Student: The target is the lichenan-specific phosphotransferase enzyme IIB component from Bacillota: MGKRRIMLACVAGMSTSLLVSKMQKAAQEKNMDIEIFAVPAPEAMEEIKKELVDAVLLGPQVRFMEPDFKQQLEPQGIVVGVIPMLDYGMMNGSKVLEFAVNLLEK

The starting binder is a nanobody: QVQLVETGGGLVQPGGSLKLSCAASGSISSFRAMGWYRQAPGKQRELVATMNRKGETYSEDSVKGRFTISRDNAKNTVYLQMNSLKPEDTAVYYCNARIRYGSRYQYWGQGTQVTVSS

Computed backbone of the complex, before any changes:
Amino acid sequence: MGKRRIMLACVAGMSTSLLVSKMQKAAQEKNMDIEIFAVPAPEAMEEIKKELVDAVLLGPQVRFMEPDFKQQLEPQGIVVGVIPMLDYGMMNGSKVLEFAVNLLEK
Amino acid sequence: QVQLVETGGGLVQPGGSLKLSCAASGSISSFRAMGWYRQAPGKQRELVATMNRKGETYSEDSVKGRFTISRDNAKNTVYLQMNSLKPEDTAVYYCNARIRYGSRYQYWGQGTQVTVSS
Repeated sequence: MGKRRIMLACVAGMSTSLLVSKMQKAAQEKNMDIEIFAVPAPEAMEEIKKELVDAVLLGPQVRFMEPDFKQQLEPQGIVVGVIPMLDYGMMNGSKVLEFAVNLLEK
Repeated sequence: QVQLVETGGGLVQPGGSLKLSCAASGSISSFRAMGWYRQAPGKQRELVATMNRKGETYSEDSVKGRFTISRDNAKNTVYLQMNSLKPEDTAVYYCNARIRYGSRYQYWGQGTQVTVSS
């Protein structure tokens, strides 16, 4: 019963919601059993305590948070990465999903 | 399939110590991380301590300085040394393993009860 859970930690807004929706659509089209959701980056660490996640994707605007997130989360077996700026800017859900899957498979 | 078996729970007085063991089927070097969670009655499951493949550890603030996670790769076992136990540490302790990819991404043990009481 282990569904992959991917959290996006970004600046909250319509752009993040749209990206999540496009990632969910890409996952459905590829028949992947993955749950995707977003939280505001300042709330991410507290939300991780409440919910089990497998990956945290940081938005490019909060790239500066990556070292701290890796230091705290990678010992827990949670992979951390920063969404490529081009894929974020283009709202390329398929590419961002592929990025997350590649992190999980390393 | 991975199986995780916890041992070492029991009843202990406040201030006492226990050492939990979690034996895994198969090589734990292939796991992304292993660790311990606990759940008290009526509460959500919470993280206690974890260790990744590199040996880096994380411990929840409420147990730092009192609990130590360690492992023995040859025995495929992860340990939780619990010192200075308090009544609020009473819970079922679950072993958890995160794996890279497959039909399942996490495995849980059945849990072992730790009760800290007079």

Where do they meet?

Tutor: Every structure and outcome here is a prediction, with no binding measurements behind it. Numbering runs sequentially along each chain, without an antibody scheme. The nanobody's CDR2 loop lies against the target's helical Glu74, Pro75 and Gln76. CDR1 reaches target Gly77, Val79 and Leu104, while CDR3 spans target Arg4, Val53, Asp54, Gln76 and the C-terminus. Framework residues cover target Leu52 and Gln76.

Student: What does the first round, Arg32→Leu + Tyr105→Arg, do?

Tutor: The pair is predicted to be beneficial and becomes the working design. In CDR1, Arg32 rests on target Gly77 and Val79 and hydrogen-bonds to the Leu104 backbone, whereas Leu32 only grazes Gly77. In CDR3, Arg105 keeps the tyrosine's contact with target Arg4, despite their like charges, and adds Gly2. Other contacts shift too: binder Ala33 meets target Gln76, and binder Tyr58 moves from Gln76 to target Gln72 and Pro75. Neither swap can take the credit alone.

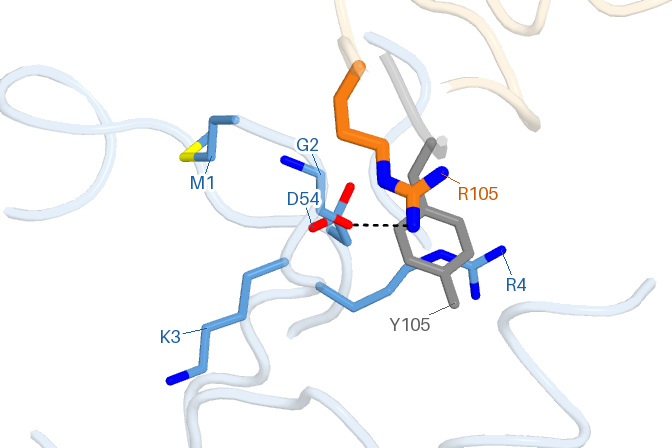
Tyr105→Arg is shown with the old side chain gray, the new one orange, and target residues including Gly2 and Arg4 blue. Each close-up shows one of several predicted models, with close polar atoms joined by dashes; the discussion ignores those that don't recur across predictions.

Student: How about Tyr58→Lys in CDR2?

Tutor: It is predicted to be strongly deleterious. Tyr58 lies against target Gln72 and Pro75, and with lysine no reliable binding arrangement emerges. An aromatic ring probably covers proline better than a flexible, charged chain can.

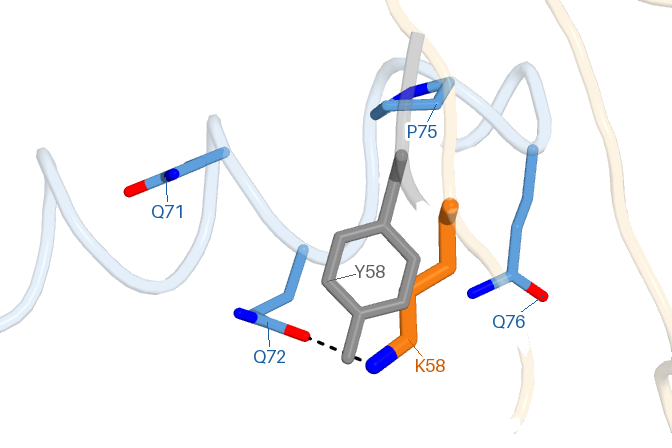
Tyr58→Lys is shown near target Gln72, Pro75 and Gln76.

Student: And Arg105→Tyr + Gln106→Thr in CDR3?

Tutor: This round is predicted to be deleterious. The restored tyrosine touches target Met1 in place of Gly2 and Arg4, and Thr106 loses glutamine's faint contact with target Leu52. Binder Arg98 also leaves Leu52, though binder Arg104 gains target Asp54. Poorer coverage of the hydrophobic leucine may matter, but the swaps cannot be separated.

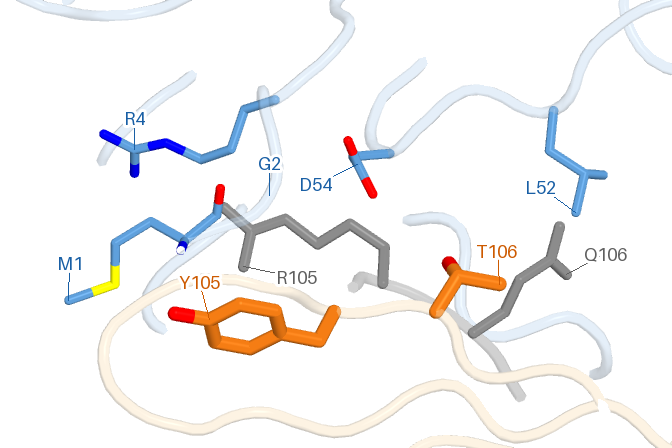
Arg105→Tyr + Gln106→Thr appears beside target Met1, Gly2, Arg4 and Leu52.

Student: What happens with Thr50→Leu in CDR2?

Tutor: A strongly deleterious effect is predicted. Thr50 hydrogen-bonds to the backbone of target Pro75 and nestles against Gln76, while the leucine variant cannot be placed with confidence. Leucine is larger and has no hydroxyl, and either difference could be responsible.

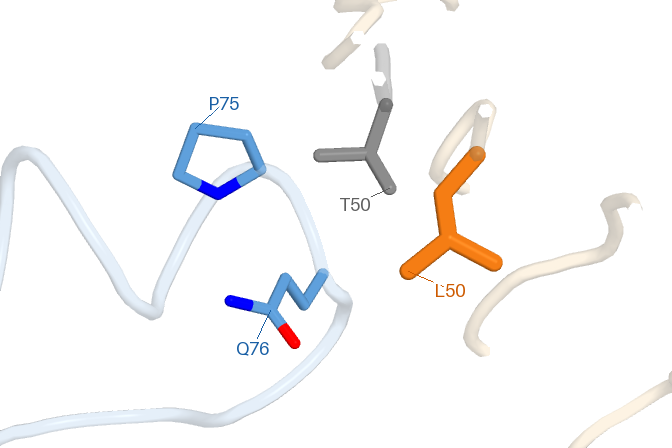
Thr50→Leu is drawn with target Pro75 and Gln76.

Student: And Thr50→Lys?

Tutor: That too is predicted to be strongly deleterious. Lysine still touches target Gln76 but loses the hydrogen bond to Pro75. New bonds from binder Asn52 and Arg98 to the target backbone, at Pro75 and Gly77 respectively, apparently do not compensate.

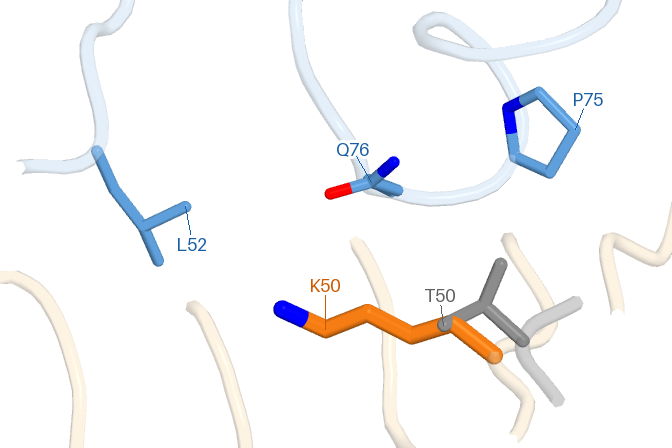
Thr50→Lys is shown with target Leu52, Pro75 and Gln76.

Student: What about Thr50→Arg?

Tutor: Again the prediction is strongly deleterious, with no dependable complex to inspect. All three replacements are larger than threonine, which suggests that this spot suits a short side chain with a hydroxyl placed to meet the target backbone. Thr50 stays.

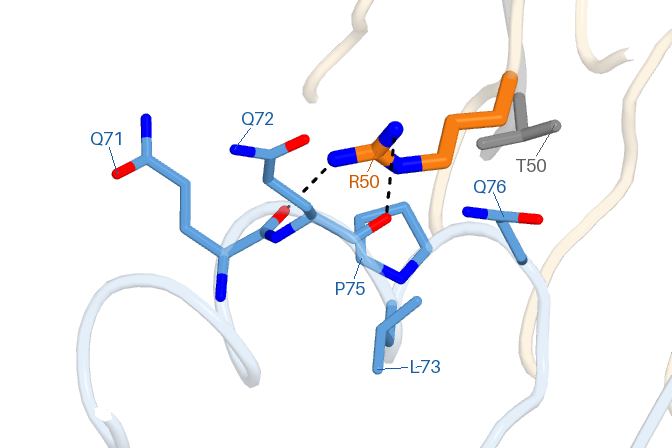
Thr50→Arg appears near target Gln72, Pro75 and Gln76.

Student: How does Thr57→Tyr, further along CDR2, fare?

Tutor: It is predicted to be neutral and is not kept. Both side chains merely brush target Pro75, so the added ring seems to find little to cover.

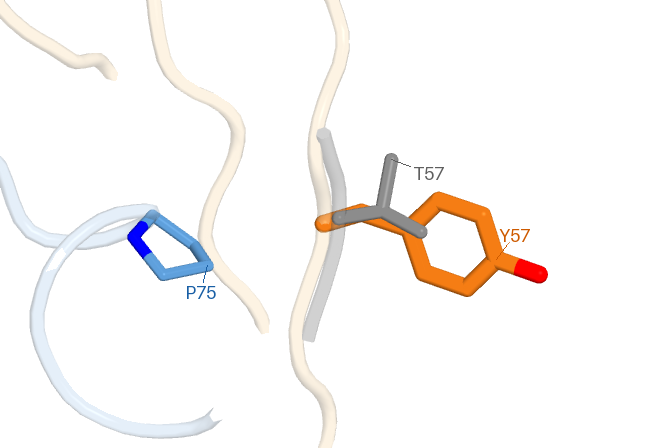
Thr57→Tyr is drawn beside target Pro75.

Student: What comes of Arg104→Ile in CDR3?

Tutor: This swap is predicted to be beneficial and joins the working design. Arg104 has no consistent target contact, but Ile104 settles against target Leu52 and Asp54 and hydrogen-bonds to Asp54 through its own backbone. A compact hydrophobic side chain plausibly suits the leucine and positions the loop. Binder Asn52 also gains a backbone bond with target Pro75, while binder Arg98 and Arg105 lose target Val53 and Arg4, respectively.

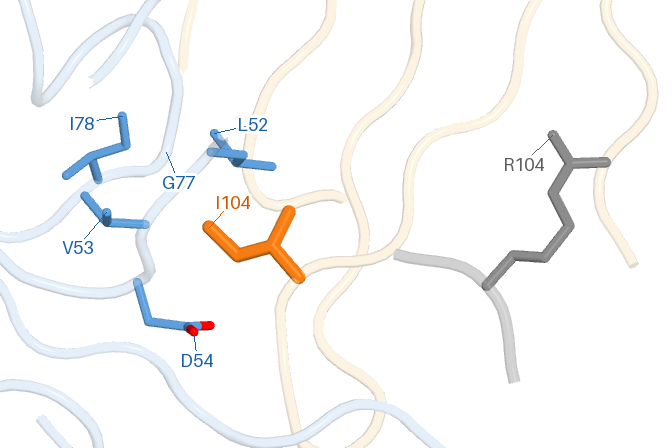
Arg104→Ile is shown near target Leu52, Val53 and Asp54, with the old binder laid onto the new pose.

Student: What about Ala33→Val + Lys54→Leu, in CDR1 and CDR2?

Tutor: Together they are predicted to be strongly deleterious. Ala33 sits against target Gln76, while binder Lys54 has no lasting contact. The variant yields no trustworthy arrangement, and this round alone cannot say which swap is responsible.

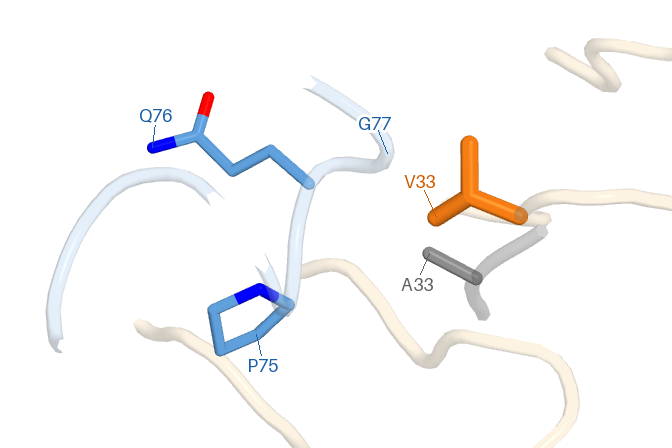
Ala33→Val is drawn with target Pro75, Gln76 and Gly77.

Student: And Ala33→Val by itself?

Tutor: It is also predicted to be strongly deleterious, again without a reliable complex. Valine is therefore enough to do the damage, probably because its branched side chain crowds target Gln76. The effect of Lys54→Leu alone remains unknown.

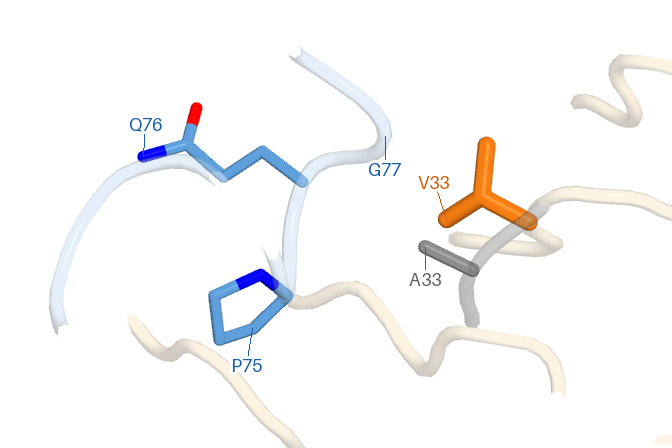
The single swap Ala33→Val appears beside target Pro75, Gln76 and Gly77.

Student: What does Gln106→Ile do in CDR3?

Tutor: The predicted effect is strongly deleterious. Gln106 only skims target Leu52, and a hydrophobic replacement might seem a natural fit, yet the variant finds no convincing placement. So light a contact does not explain so large a loss.

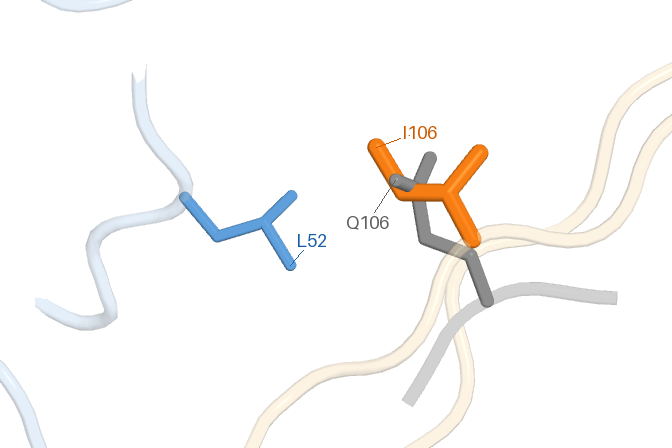
Gln106→Ile is shown next to target Leu52.

Student: How about Ser103→Gly in the same loop?

Tutor: It is predicted to be beneficial, and the working design takes it on. Ser103 touches target Gly2 and Arg4 and hydrogen-bonds to the Gly2 backbone. Gly103 instead bonds with Gly2 backbone to backbone, and binder Tyr101 gains such a bond too. Glycine's small size and conformational freedom may let the loop lie closer along the target's N-terminus.

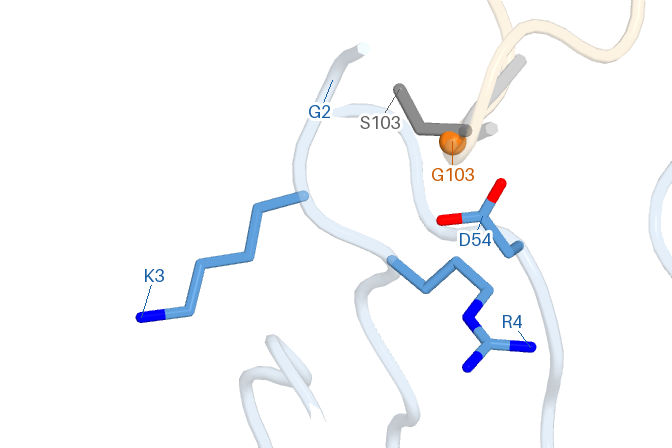
Ser103→Gly is drawn with target Gly2, Lys3, Arg4 and Asp54.

Student: And Glu56→Leu + Arg105→Glu, in CDR2 and CDR3?

Tutor: That combination is predicted to be deleterious. Leu56 removes a negative charge near target Glu74 but only grazes Pro75. Arg105 by now has no stable contact, and Glu105 just brushes target Met1 and Gly2. Relieving a repulsion ought to help, so these contacts leave the result unexplained.

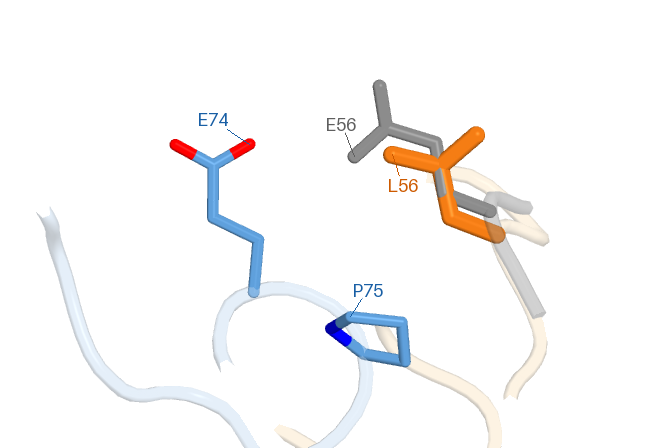
Glu56→Leu appears beside target Glu74 and Pro75.

Student: What follows from Arg98→Asn + Tyr101→Met in CDR3?

Tutor: The round is predicted to be neutral, leaving the working design unchanged. Asn98 loses arginine's contact with target Leu52 but preserves its hydrogen bond to the Gln76 backbone. Met101 gives up target Met1 but retains the backbone bond with Gly2. Binder Ile104 also leaves Leu52, while binder Thr50 gains packing against target Pro75. The preserved hydrogen bonds may be why the pair is tolerated.

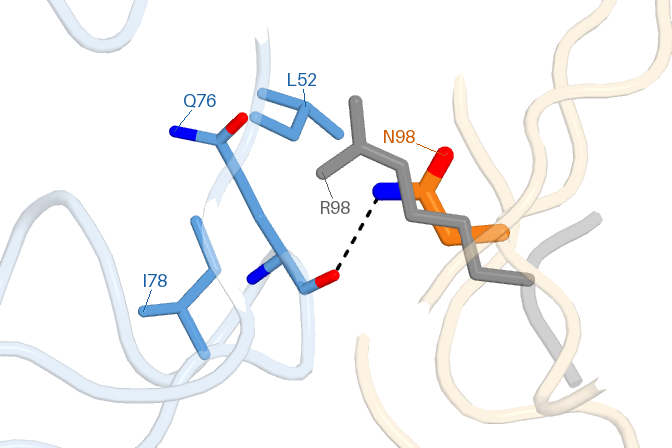
Arg98→Asn is shown with target Leu52, Gln76 and Ile78.

Student: What about Thr50→Leu + Glu56→Trp in CDR2?

Tutor: The pair is predicted to be deleterious. Leu50 touches target Gln76 but lacks threonine's bond to Pro75. Trp56 replaces a like-charge pairing with packing against target Glu74 and Pro75, and binder Tyr58 gains Gln76. The loss is milder than with Thr50→Leu alone, so tryptophan may partly compensate, although the working design has also changed since that round.

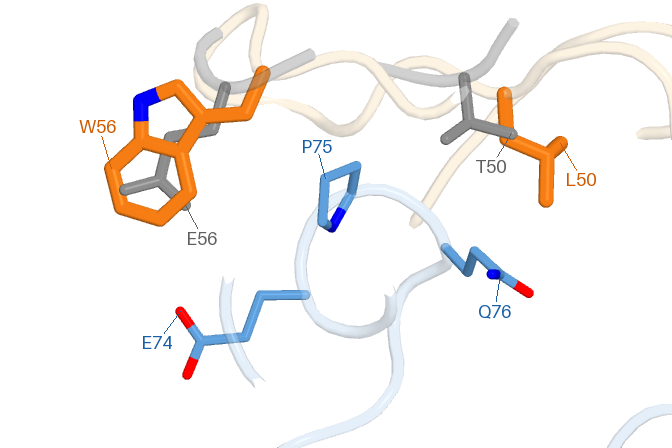
Thr50→Leu + Glu56→Trp is drawn near target Glu74, Pro75 and Gln76.

Student: How does Ala33→Ser + Tyr58→Trp turn out?

Tutor: A neutral result is predicted, and neither swap is kept. Ser33 stays against target Gln76 and adds a hydrogen bond to its backbone, while Trp58 covers target Gln72 and Pro75 as tyrosine does. This fits a preference for a small residue at 33 and an aromatic one at 58, though opposing effects could be cancelling.

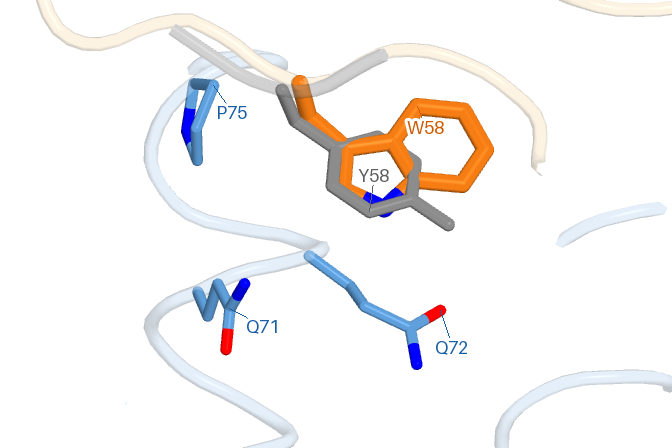
Tyr58→Trp appears with target Gln71, Gln72 and Pro75.

Student: And Asn52→Lys in CDR2?

Tutor: It is predicted to be strongly deleterious. Asn52 fits against target Glu74 and Pro75 and hydrogen-bonds to the backbone of both. Lysine could in principle pair with the glutamate, but no credible complex results. The short amide probably offers a backbone-bonding geometry that a long amine cannot reproduce.

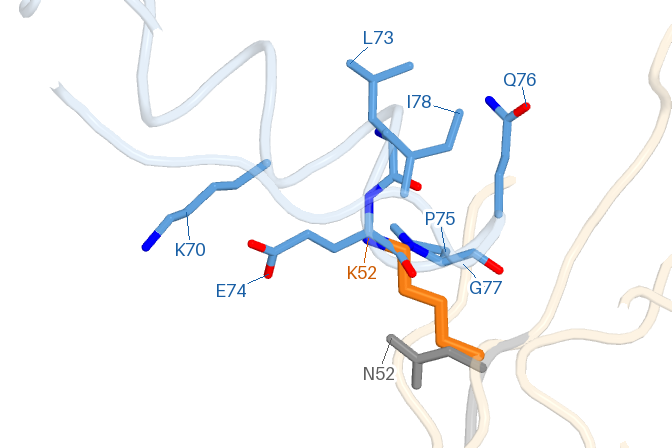
Asn52→Lys is shown near target Glu74 and Pro75, with the variant laid onto the earlier design's pose.

Student: What does Gly103→Phe do in CDR3?

Tutor: Phenylalanine is predicted to be strongly deleterious there. It lies against target Gly2 and Arg4, but the backbone bond with Gly2 disappears. Binder Tyr101 loses target Met1 and Gly2, and binder Arg100 loses its salt bridge to target Asp54. The bulky ring seems to displace the neighbouring stretch of loop.

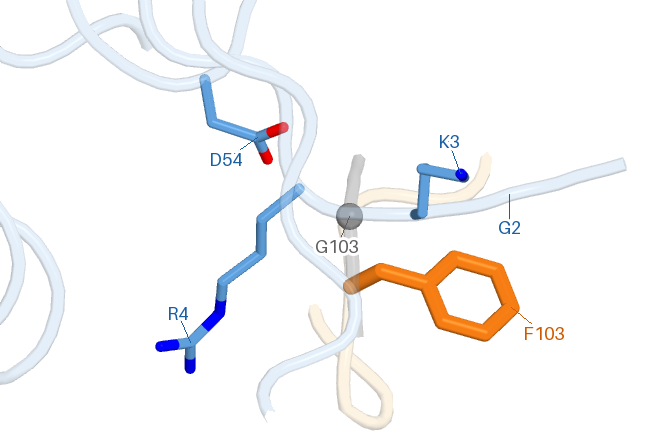
Gly103→Phe is drawn beside target Gly2, Arg4 and Asp54.

Student: How about Arg98→Met?

Tutor: This swap is predicted to be strongly deleterious. Methionine keeps the contact with target Leu52 but cannot donate arginine's hydrogen bond to the Gln76 backbone. Binder Ile104 also leaves Leu52, and binder Arg100 approaches the like-charged target Arg4. The neutral Asn98 variant retains the Gln76 bond, which suggests that it matters more than charge, although that variant carries a second swap.

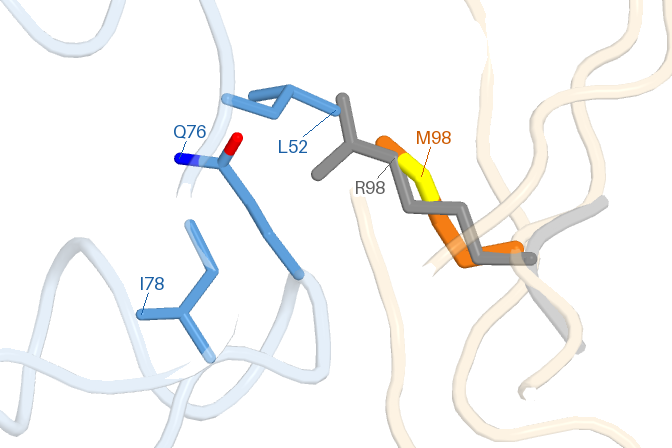
Arg98→Met is shown with target Leu52, Gln76 and Ile78.

Student: Which design comes out best overall?

Tutor: The one carrying Arg32→Leu + Ser103→Gly + Arg104→Ile + Tyr105→Arg. Together these swaps are predicted to be strongly beneficial relative to the start, and the interface is modelled with confidence. Its sequence is: QVQLVETGGGLVQPGGSLKLSCAASGSISSFLAMGWYRQAPGKQRELVATMNRKGETYSEDSVKGRFTISRDNAKNTVYLQMNSLKPEDTAVYYCNARIRYGGIRQYWGQGTQVTVSS

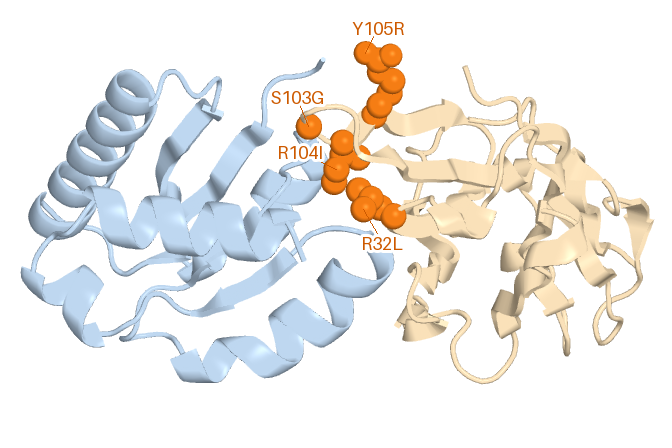
The whole final complex shows the target in pale blue and the binder in pale orange, with side chains that differ from the start as orange spheres.

Student: So what does this target want from a binder?

Tutor: The predictions favor a close fit to its exposed backbone. Around target Glu74, Pro75 and Gln76, that means short hydrogen-bonding residues, the binder's Thr50 and Asn52, supported by framework Leu47. It also means a small residue at binder position 33, an aromatic ring at 58 and a hydrogen-bond donor at 98.

Elsewhere in CDR3, they favor glycine at 103 beside target Gly2, and hydrophobic isoleucine at 104 against target Leu52 and Asp54, with binder Arg100 supplying a salt bridge to that aspartate. Binder Gln106 is best retained, though the reason is unclear.

They argue against added bulk at binder positions 33, 50 and 103, long positive side chains at 50, 52 and 58, and giving up a hydrogen bond to the target's backbone for a merely hydrophobic side chain.